Student: The target is an OsmC family peroxiredoxin from the TACK group.

Target sequence: MEGCHVQKVPLKVVARLDEKGAIASAGPFELRSSLPKALGGLGGVELPAHPHLFLAGIANCCADILIYVAKRKGIAIDRRAVTATMEAELDVGALVEGRVPITLENMKITIEVKGVDPRTAEELAREAAEYCPLTITVLKPCKIEIKASTA

Starting binder sequence: QRLYVDSEANRRRVREALAEGLDYVPFIVVVGDGDRTTVTIAFVPASPELARASDDELLDLARRIARAAQ

Backbone model:
């Protein structure tokens, strides 16, 4: 469809469980994670904890998008000169005790860029974070439809 | 090692977040160290107090953020 560059691309991830945790299918790819050990899972032991996958998506996106933004601006940056670190805090004790709902707190992303001046690095990092839809989604309340079925 | 904070830009982002009803706002802090620059984007609660913060108050916040990011 020639006009589809203005249309939204659907994204779908289907999760199922096995004896170790969760398996999420994103098209032809599988991602695995588990509950934290404190909740009886293998997260942080043999598998990433579920929040690691959430943070990894943002960190990976910001790092790659920074290179994309730099390229659009005619700024040459070695891909190996960029490191993105995404951090958050989670009150696992509250989850164990059923004191919910809770959210990830104190989220921050730190992007290290070598070979550019501080103003350029700031512009690239800011634009990467704004260009990446994942960071914007975290900043804005969104509507999530929750449906249950017994099929 | 040199810390950079654009106080008016950060205050503007806070005002915009409040006008949109957002809970959090990106607060941006830059640290230069030789040929290496680190940019930290901390997602802090949006508040009217932060929107009215003085340059010194924002610099103090930036210093705390930069130390925590090490």
């Amino acid at each position: 469809m020639e006009g589809c560059h203005v249309q939204k691309v659907p994204l779908k991830v289907v999760a199922r469980l096995d004896e170790k945790g969760a398996i999420a299918s994103a098209g032809p790819f599988e991602l695995r994670s588990s509950l934290p050990k404190a909740l009886g899972g293998l997260g942080g032991v043999e598998l990433p904890a579920h929040p690691h996958l959430f943070l990894a998506g943002i960190a990976n996106c910001c790092a790659d998008i920074l290179i994309y933004v730099a390229k659009r601006k005619g700024i040459a940056i070695d891909r190996r000169a960029v490191t993105a670190t995404m951090e958050a805090e989670l009150d696992v004790g509250a989850l164990v005790e059923g004191r919910v709902p809770i959210t990830l707190e104190n989220m921050k992303i730190t992007i290290e860029v070598k070979g550019v001046d501080p103003r350029t690095a700031e512009e690239l990092a800011r634009e990467a974070a704004e260009y990446c839809p994942l960071t914007i989604t975290v900043l804005k309340p969104c509507k999530i439809e929750i449906k249950a079925s017994t099929a | 090692q040199r810390l950079y904070v654009d106080s008016e830009a950060n205050r503007r982002r806070v005002r915009e977040a409040l006008a949109e009803g957002l809970d959090y706002v990106p607060f941006i802090v830059v640290v230069g160290d030789g040929d290496r620059t680190t940019v930290t984007i901390a997602f802090v609660p949006a508040s009217p107090e932060l929107a009215r913060a003085s340059d010194d108050e924002l610099l103090d916040l930036a210093r705390r953020i930069a130390r925590a990011a090490q």

All structures and binding effects here are computed predictions, not measurements.

Briefly, what does swapping binder Thr38 to Ser do to binding?

Tutor: It improves predicted binding, so this variant becomes the working design. On the binder's second strand, either side chain only grazes target Thr110, Ile111 and Glu112. Serine keeps the hydroxyl and drops a methyl, but the contacts don't explain the gain.

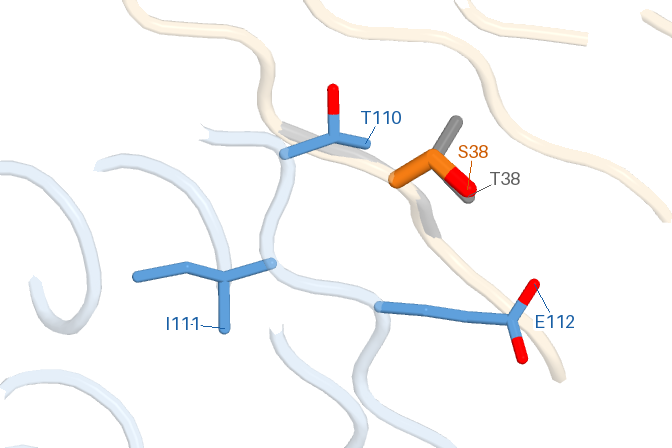
Binder Thr38 to Ser, with the old side chain gray, the new one orange, and target Thr110, Ile111 and Glu112 blue. Throughout, dashed lines are the polar contacts of just the one model drawn; a bond that most other predictions lack is treated as absent in the text.

Student: Should Thr40 to Ile go into affinity maturation?

Tutor: No, it is predicted to weaken binding. On that same strand, threonine rests against target Lys108 and hydrogen-bonds to target Thr110. Isoleucine touches Thr110 but has no hydroxyl for that bond, which probably contributes. Binder Asp35 also loses its backbone bond to target Gly115. Thr40 stays.

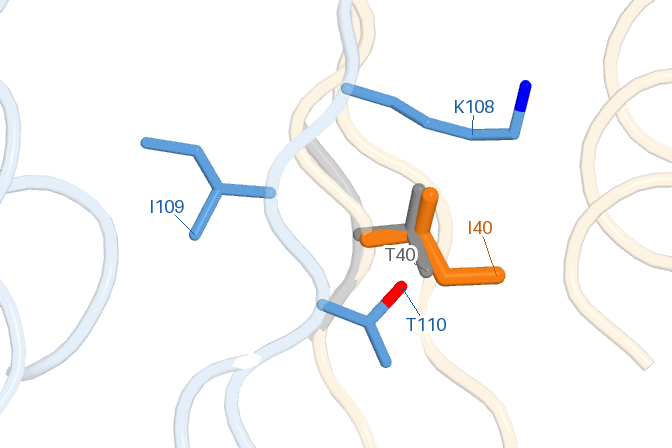
Binder Thr40 to Ile, with target Lys108, Ile109 and Thr110.

Student: Is Val39 to Gln with Ala68 to Gly enhancing, neutral or detrimental?

Tutor: Strongly detrimental in the prediction, with no reliable bound arrangement. Binder Val39 pairs its backbone with target Ile111 and nestles against target Ala121, Glu122 and Ala125, where a longer, polar glutamine may fit poorly. Binder Ala68 hardly reaches the target, but glycine could loosen its helix. Either swap might be responsible.

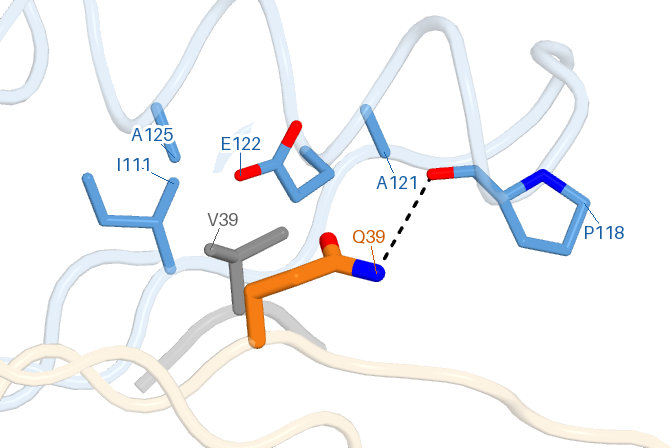
Binder Val39 to Gln, with target Ile111, Ala121, Glu122 and Ala125.

Student: Say we introduce Arg36 to Trp and Thr37 to Tyr. Gain, loss or no real change?

Tutor: A predicted loss. At the start of the second strand, tryptophan gives up arginine's salt bridge to target Glu112 while adding contact with target Ala81 and Val113. Tyrosine keeps the backbone bond to Val113 and spreads over target Val116 and Asp117. Broader contact doesn't help here, and the two effects can't be separated.

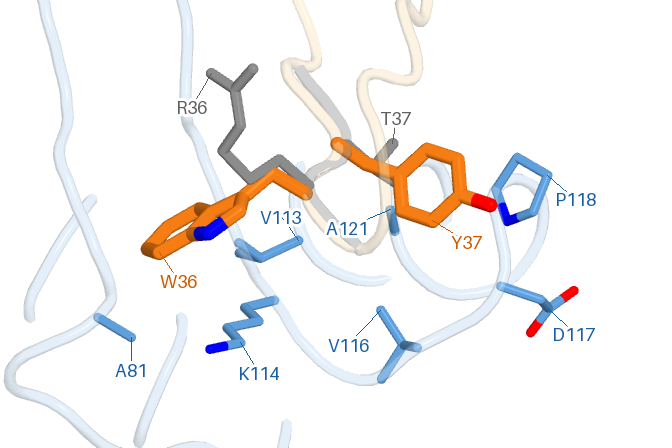
Binder Arg36 to Trp and Thr37 to Tyr, with target Ala81, Val113, Lys114 and Pro118.

Student: In short, how does Phe43 to Leu with Ala69 to His fare?

Tutor: It impairs modelled binding. Like phenylalanine, leucine on the second strand meets target Met107 and Leu139, though it offers less hydrophobic surface. On the third helix, histidine turns alanine's faint contacts into hydrogen bonds with target Glu87 and Thr110. The contacts give no clear reason for the decline.

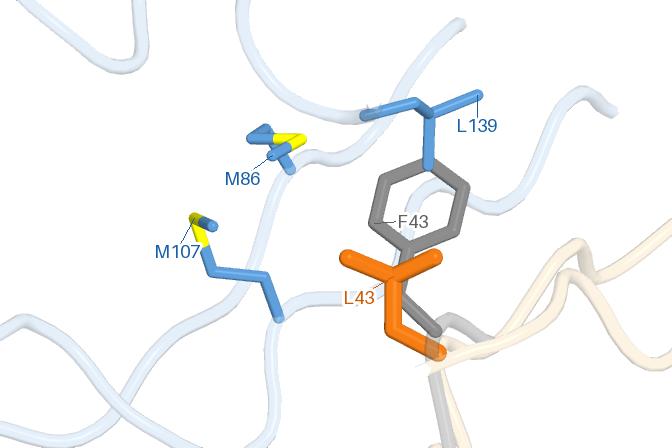
Binder Phe43 to Leu, with target Met86, Met107 and Leu139.

Student: Are Val30 to Ser and Arg36 to Phe worth carrying forward?

Tutor: No, predicted binding is far worse, and the binder can't be placed with confidence. Its Val30, on the first strand, lies against target Pro118 and Glu122, and a small, polar serine may cover that surface poorly. Phenylalanine can't form arginine's salt bridge to target Glu112, but neither swap is isolated.

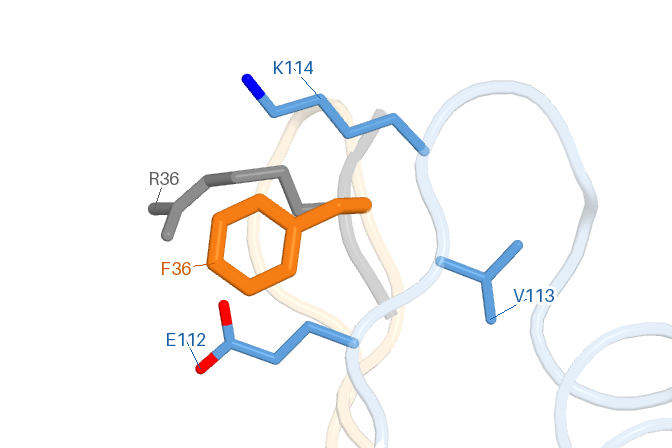
Binder Arg36 to Phe, with target Glu112, Val113 and Lys114.

Student: How would you classify Ile41 to Leu?

Tutor: Neutral, as computed. Both second-strand residues bond to the backbone of target Ile109 and sit against it, as might be expected of equally sized hydrophobic side chains. Binder Phe43 picks up target Thr135 and Val138 without clear benefit. The working design still carries only Thr38 to Ser.

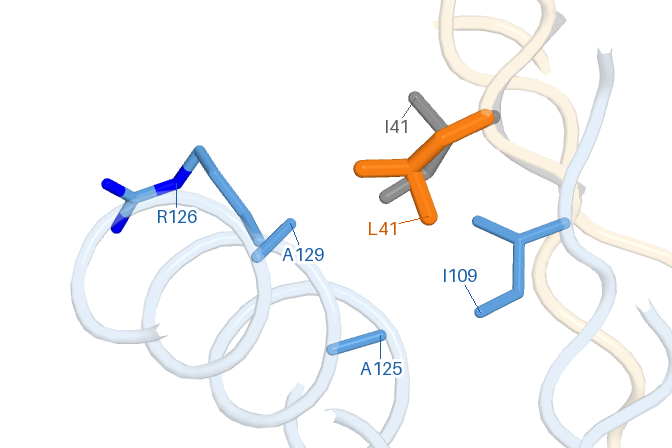
Binder Ile41 to Leu, with target Ile109, Ala125, Arg126 and Ala129.

Student: Suppose we combine Thr37 to Leu and Ile41 to Trp. Gain, loss or neither?

Tutor: A large predicted loss, leaving no trustworthy complex. Tryptophan may be too bulky for isoleucine's place beside target Ile109. Leucine also adds bulk and removes a hydroxyl where threonine meets target Pro118 and Ala121. Either could disturb the strand pairing.

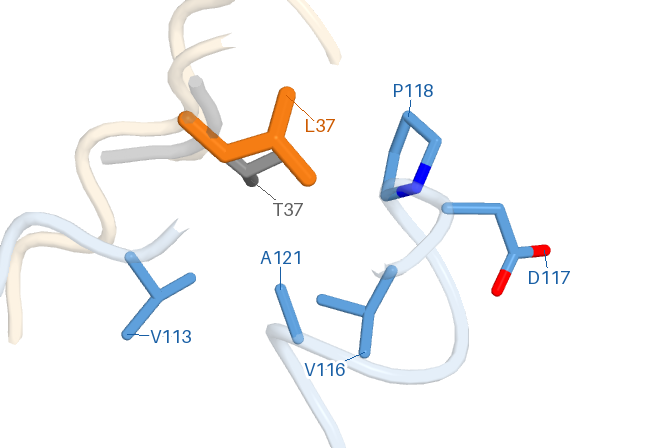
Binder Thr37 to Leu, with target Val113, Val116, Pro118 and Ala121.

Student: Briefly, Arg13 to Asp with Asp35 to Ile?

Tutor: Predicted binding improves, and both join the working design. On the first helix, arginine only skims the similarly positive target Arg126, whereas aspartate forms a salt bridge with it. In the loop, isoleucine retains aspartate's backbone bond to target Gly115. Binder Tyr4 also gains target Arg119 and Glu122, while binder Thr37 loses some packing. Charge pairing is a plausible cause, though the credit belongs to both swaps together.

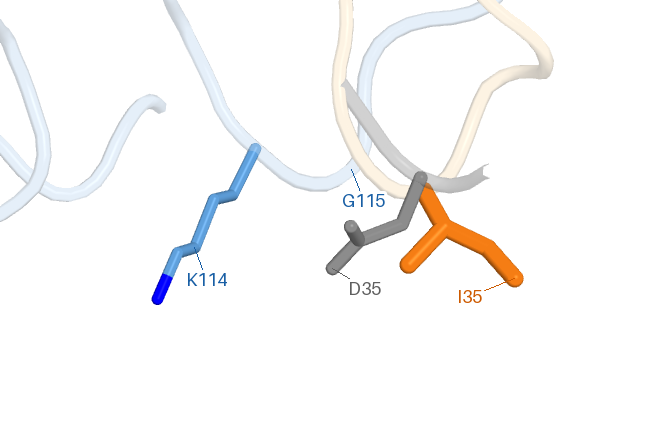
Binder Asp35 to Ile, with target Lys114 and Gly115.

Student: Should Asn10 to Asp and Ala42 to Tyr go in?

Tutor: No, they are predicted to undermine binding severely. Asparagine on the first helix hydrogen-bonds to target Arg126, but aspartate makes no lasting contact despite its complementary charge. Tyrosine on the second strand presses on target Lys108, which alanine only brushes. Contacts shift elsewhere too, so the lost bond or the added bulk may be unsettling the fit.

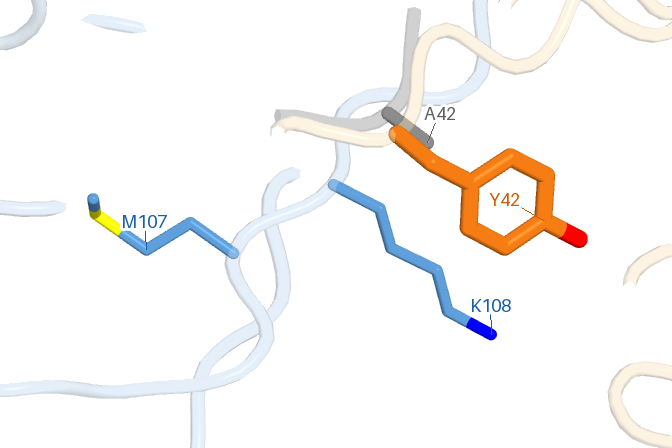
Binder Ala42 to Tyr, with target Met107 and Lys108.

Student: Enhancing, neutral or detrimental: Tyr24 to Glu with Arg36 to Tyr?

Tutor: Enhancing, by prediction, and both are kept. Binder position 24, on the first strand, scarcely meets target Leu139 either way. Tyrosine at 36 just grazes target Val113, giving up the salt bridge to target Glu112 but also removing a positive charge near target Lys114. That relief may help, as may new packing between binder Thr37 and Val113. The salt bridge appears dispensable.

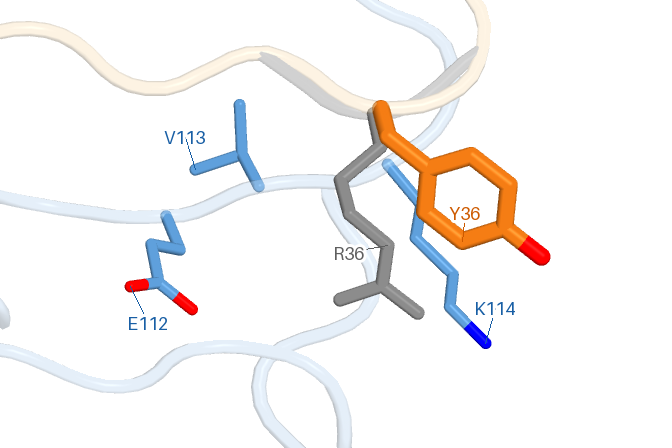
Binder Arg36 to Tyr, with target Glu112, Val113 and Lys114.

Student: Say we build in Arg12 to Leu and Pro26 to Lys. Which way does binding go?

Tutor: Toward a large computed loss. Leucine on the first helix removes a like charge near target Arg126 but finds no stable contact. Proline on the first strand rests on target Ala129 and Leu139. Lysine abandons them, forming a salt bridge with target Glu130 while bringing its charge near Arg126. Uncovering that hydrophobic patch may cost more than the bridge returns.

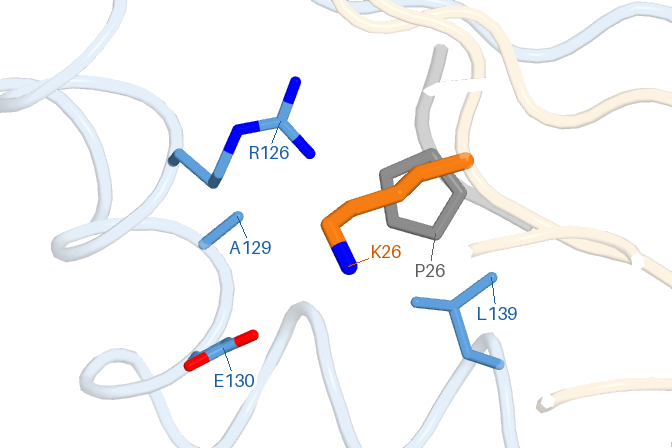
Binder Pro26 to Lys, with target Arg126, Ala129, Glu130 and Leu139.

Student: In brief, what about Asn10 to Ser with Ile41 to Val?

Tutor: It greatly impairs predicted binding, and no convincing placement emerges. In the working design, Asn10 bonds to target Arg126 and Ile41 fits against target Ala125 and Ala129. Both replacements keep similar chemistry but are shorter, so either may fail to reach its partners.

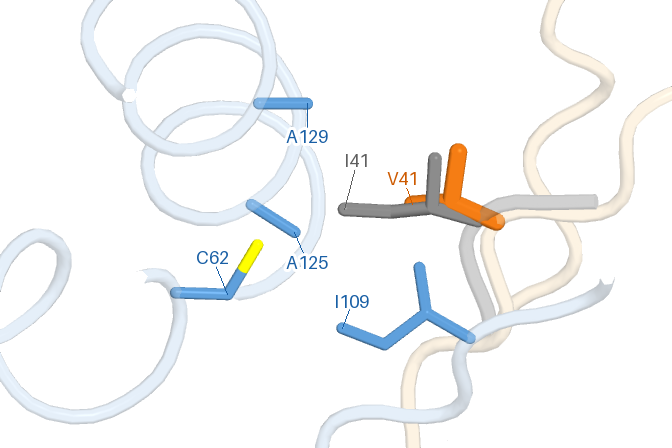
Binder Ile41 to Val, with target Cys62, Ile109, Ala125 and Ala129.

Student: Does Asp23 to Leu belong in the working design?

Tutor: No, modelled binding falls sharply, and the bound arrangement becomes uncertain. This loop aspartate has no persistent target partner, so contacts don't explain the result. Perhaps it supports the binder's own loop shape, as aspartates often do.

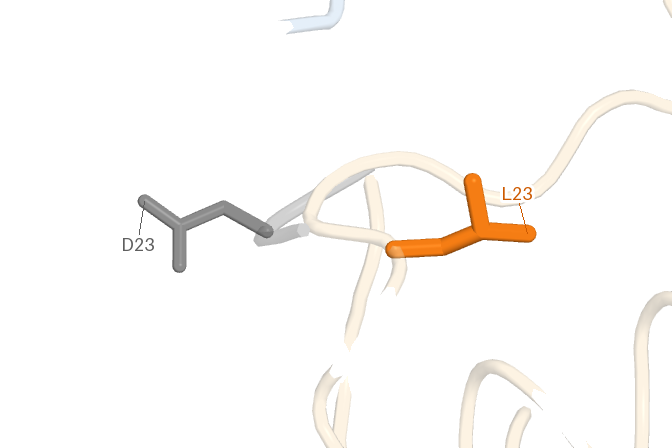
Binder Asp23 to Leu, overlaid on the earlier design's pose, with no target residue near enough to draw.

Student: How do you classify Glu24 to Gln with Pro26 to Val?

Tutor: Enhancing in the prediction, so both carry forward. Glutamine, like glutamate, stays at the fringe near target Leu139. Valine preserves proline's hydrophobic contacts with target Ala129 and Leu139 and generally suits a strand better, which may steady the binder's sheet. Binder Phe43 also gains target Ile109. Each swap's share is unknown.

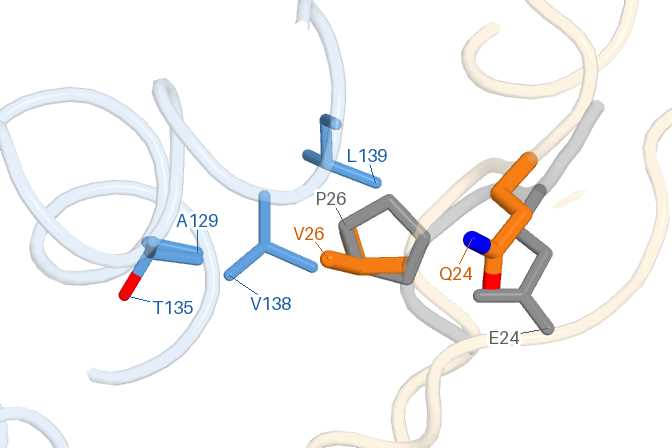
Binder Glu24 to Gln and Pro26 to Val, with target Ala129, Thr135, Val138 and Leu139.

Student: Suppose we add Val39 to Tyr and Ala42 to Met. Gain, loss or no change?

Tutor: A heavy predicted loss, with no dependable complex. Valine tucks among target Ile111, Ala121 and Ala125, probably too tight a space for an aromatic ring. Methionine also enlarges a side chain that only skims target Met107 and Lys108, and could contribute.

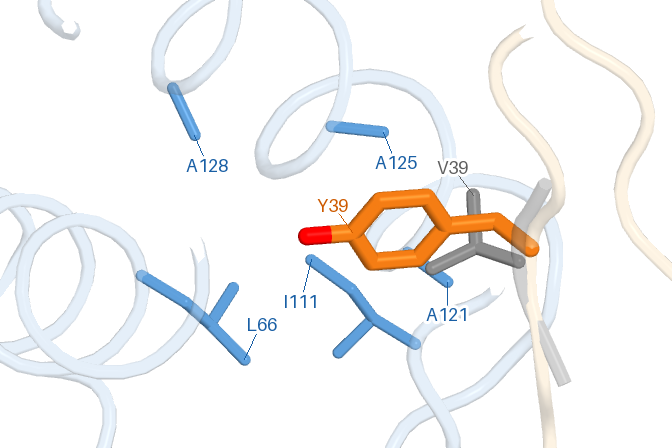
Binder Val39 to Tyr, with target Leu66, Ile111, Ala121 and Ala125.

Student: Briefly, what does Val39 to Ile with Ala69 to Leu do?

Tutor: It badly impairs computed binding. Isoleucine keeps the backbone bond to target Ile111 and the contact with target Ala121, but no longer packs against target Ile111 or Ala125. Leucine on the third helix meets target Thr110, where alanine meets target Lys108. Binder Gly34 also loses its backbone bond to target Val116, suggesting that extra bulk at either site shifts the interface.

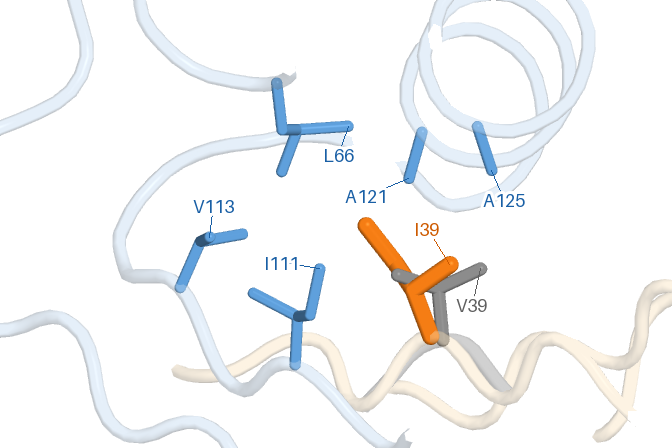
Binder Val39 to Ile, with target Leu66, Ile111, Ala121 and Ala125.

Student: Which design comes out best overall?

Tutor: The working design with Ser38, Asp13, Ile35, Tyr36, Gln24 and Val26. Its modelled interface is confident, and it is predicted to bind far better than the start.

Final binder sequence: QRLYVDSEANRRDVREALAEGLDQVVFIVVVGDGIYTSVTIAFVPASPELARASDDELLDLARRIARAAQ

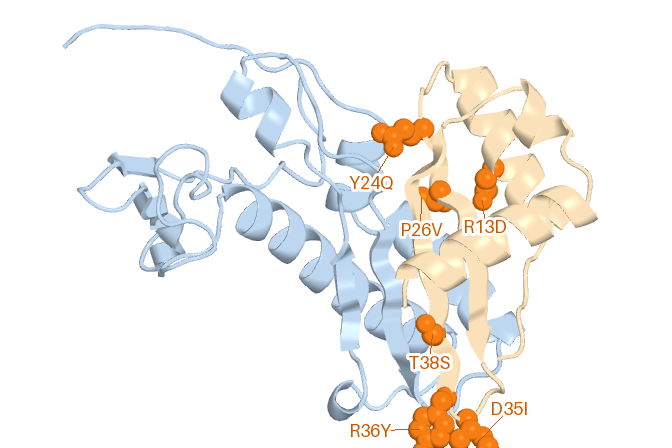
The final complex, with the target pale blue, the binder pale orange, and side chains that differ from the start as orange spheres.

Student: So what does this target want from a binder?

Tutor: The predictions favor strand pairing, with the backbones of binder Thr37, Val39, Ile41 and Phe43 bonded to target Val113, Ile111, Ile109 and Met107. Along that binder strand, they prefer serine at 38, a hydroxyl at 40 for target Thr110, and hydrophobic side chains of fitting size: valine at 39, isoleucine or leucine at 41, and phenylalanine at 43.

Alongside, binder Val26, Ile28 and Val30 provide nonpolar cover for the target helix from Pro118 to Ala129, helped by binder Tyr4. Target Arg126 is best served by well-placed polar partners, here binder Asn10 and Asp13.

In the binder, the predictions disfavor isoleucine at 40 and leucine at 23. They also caution against extra bulk at 37, 39, 42 or 69, resizing 41, polar side chains at 26 or 30, and replacing Asn10, though those lessons rest on paired swaps and are less certain.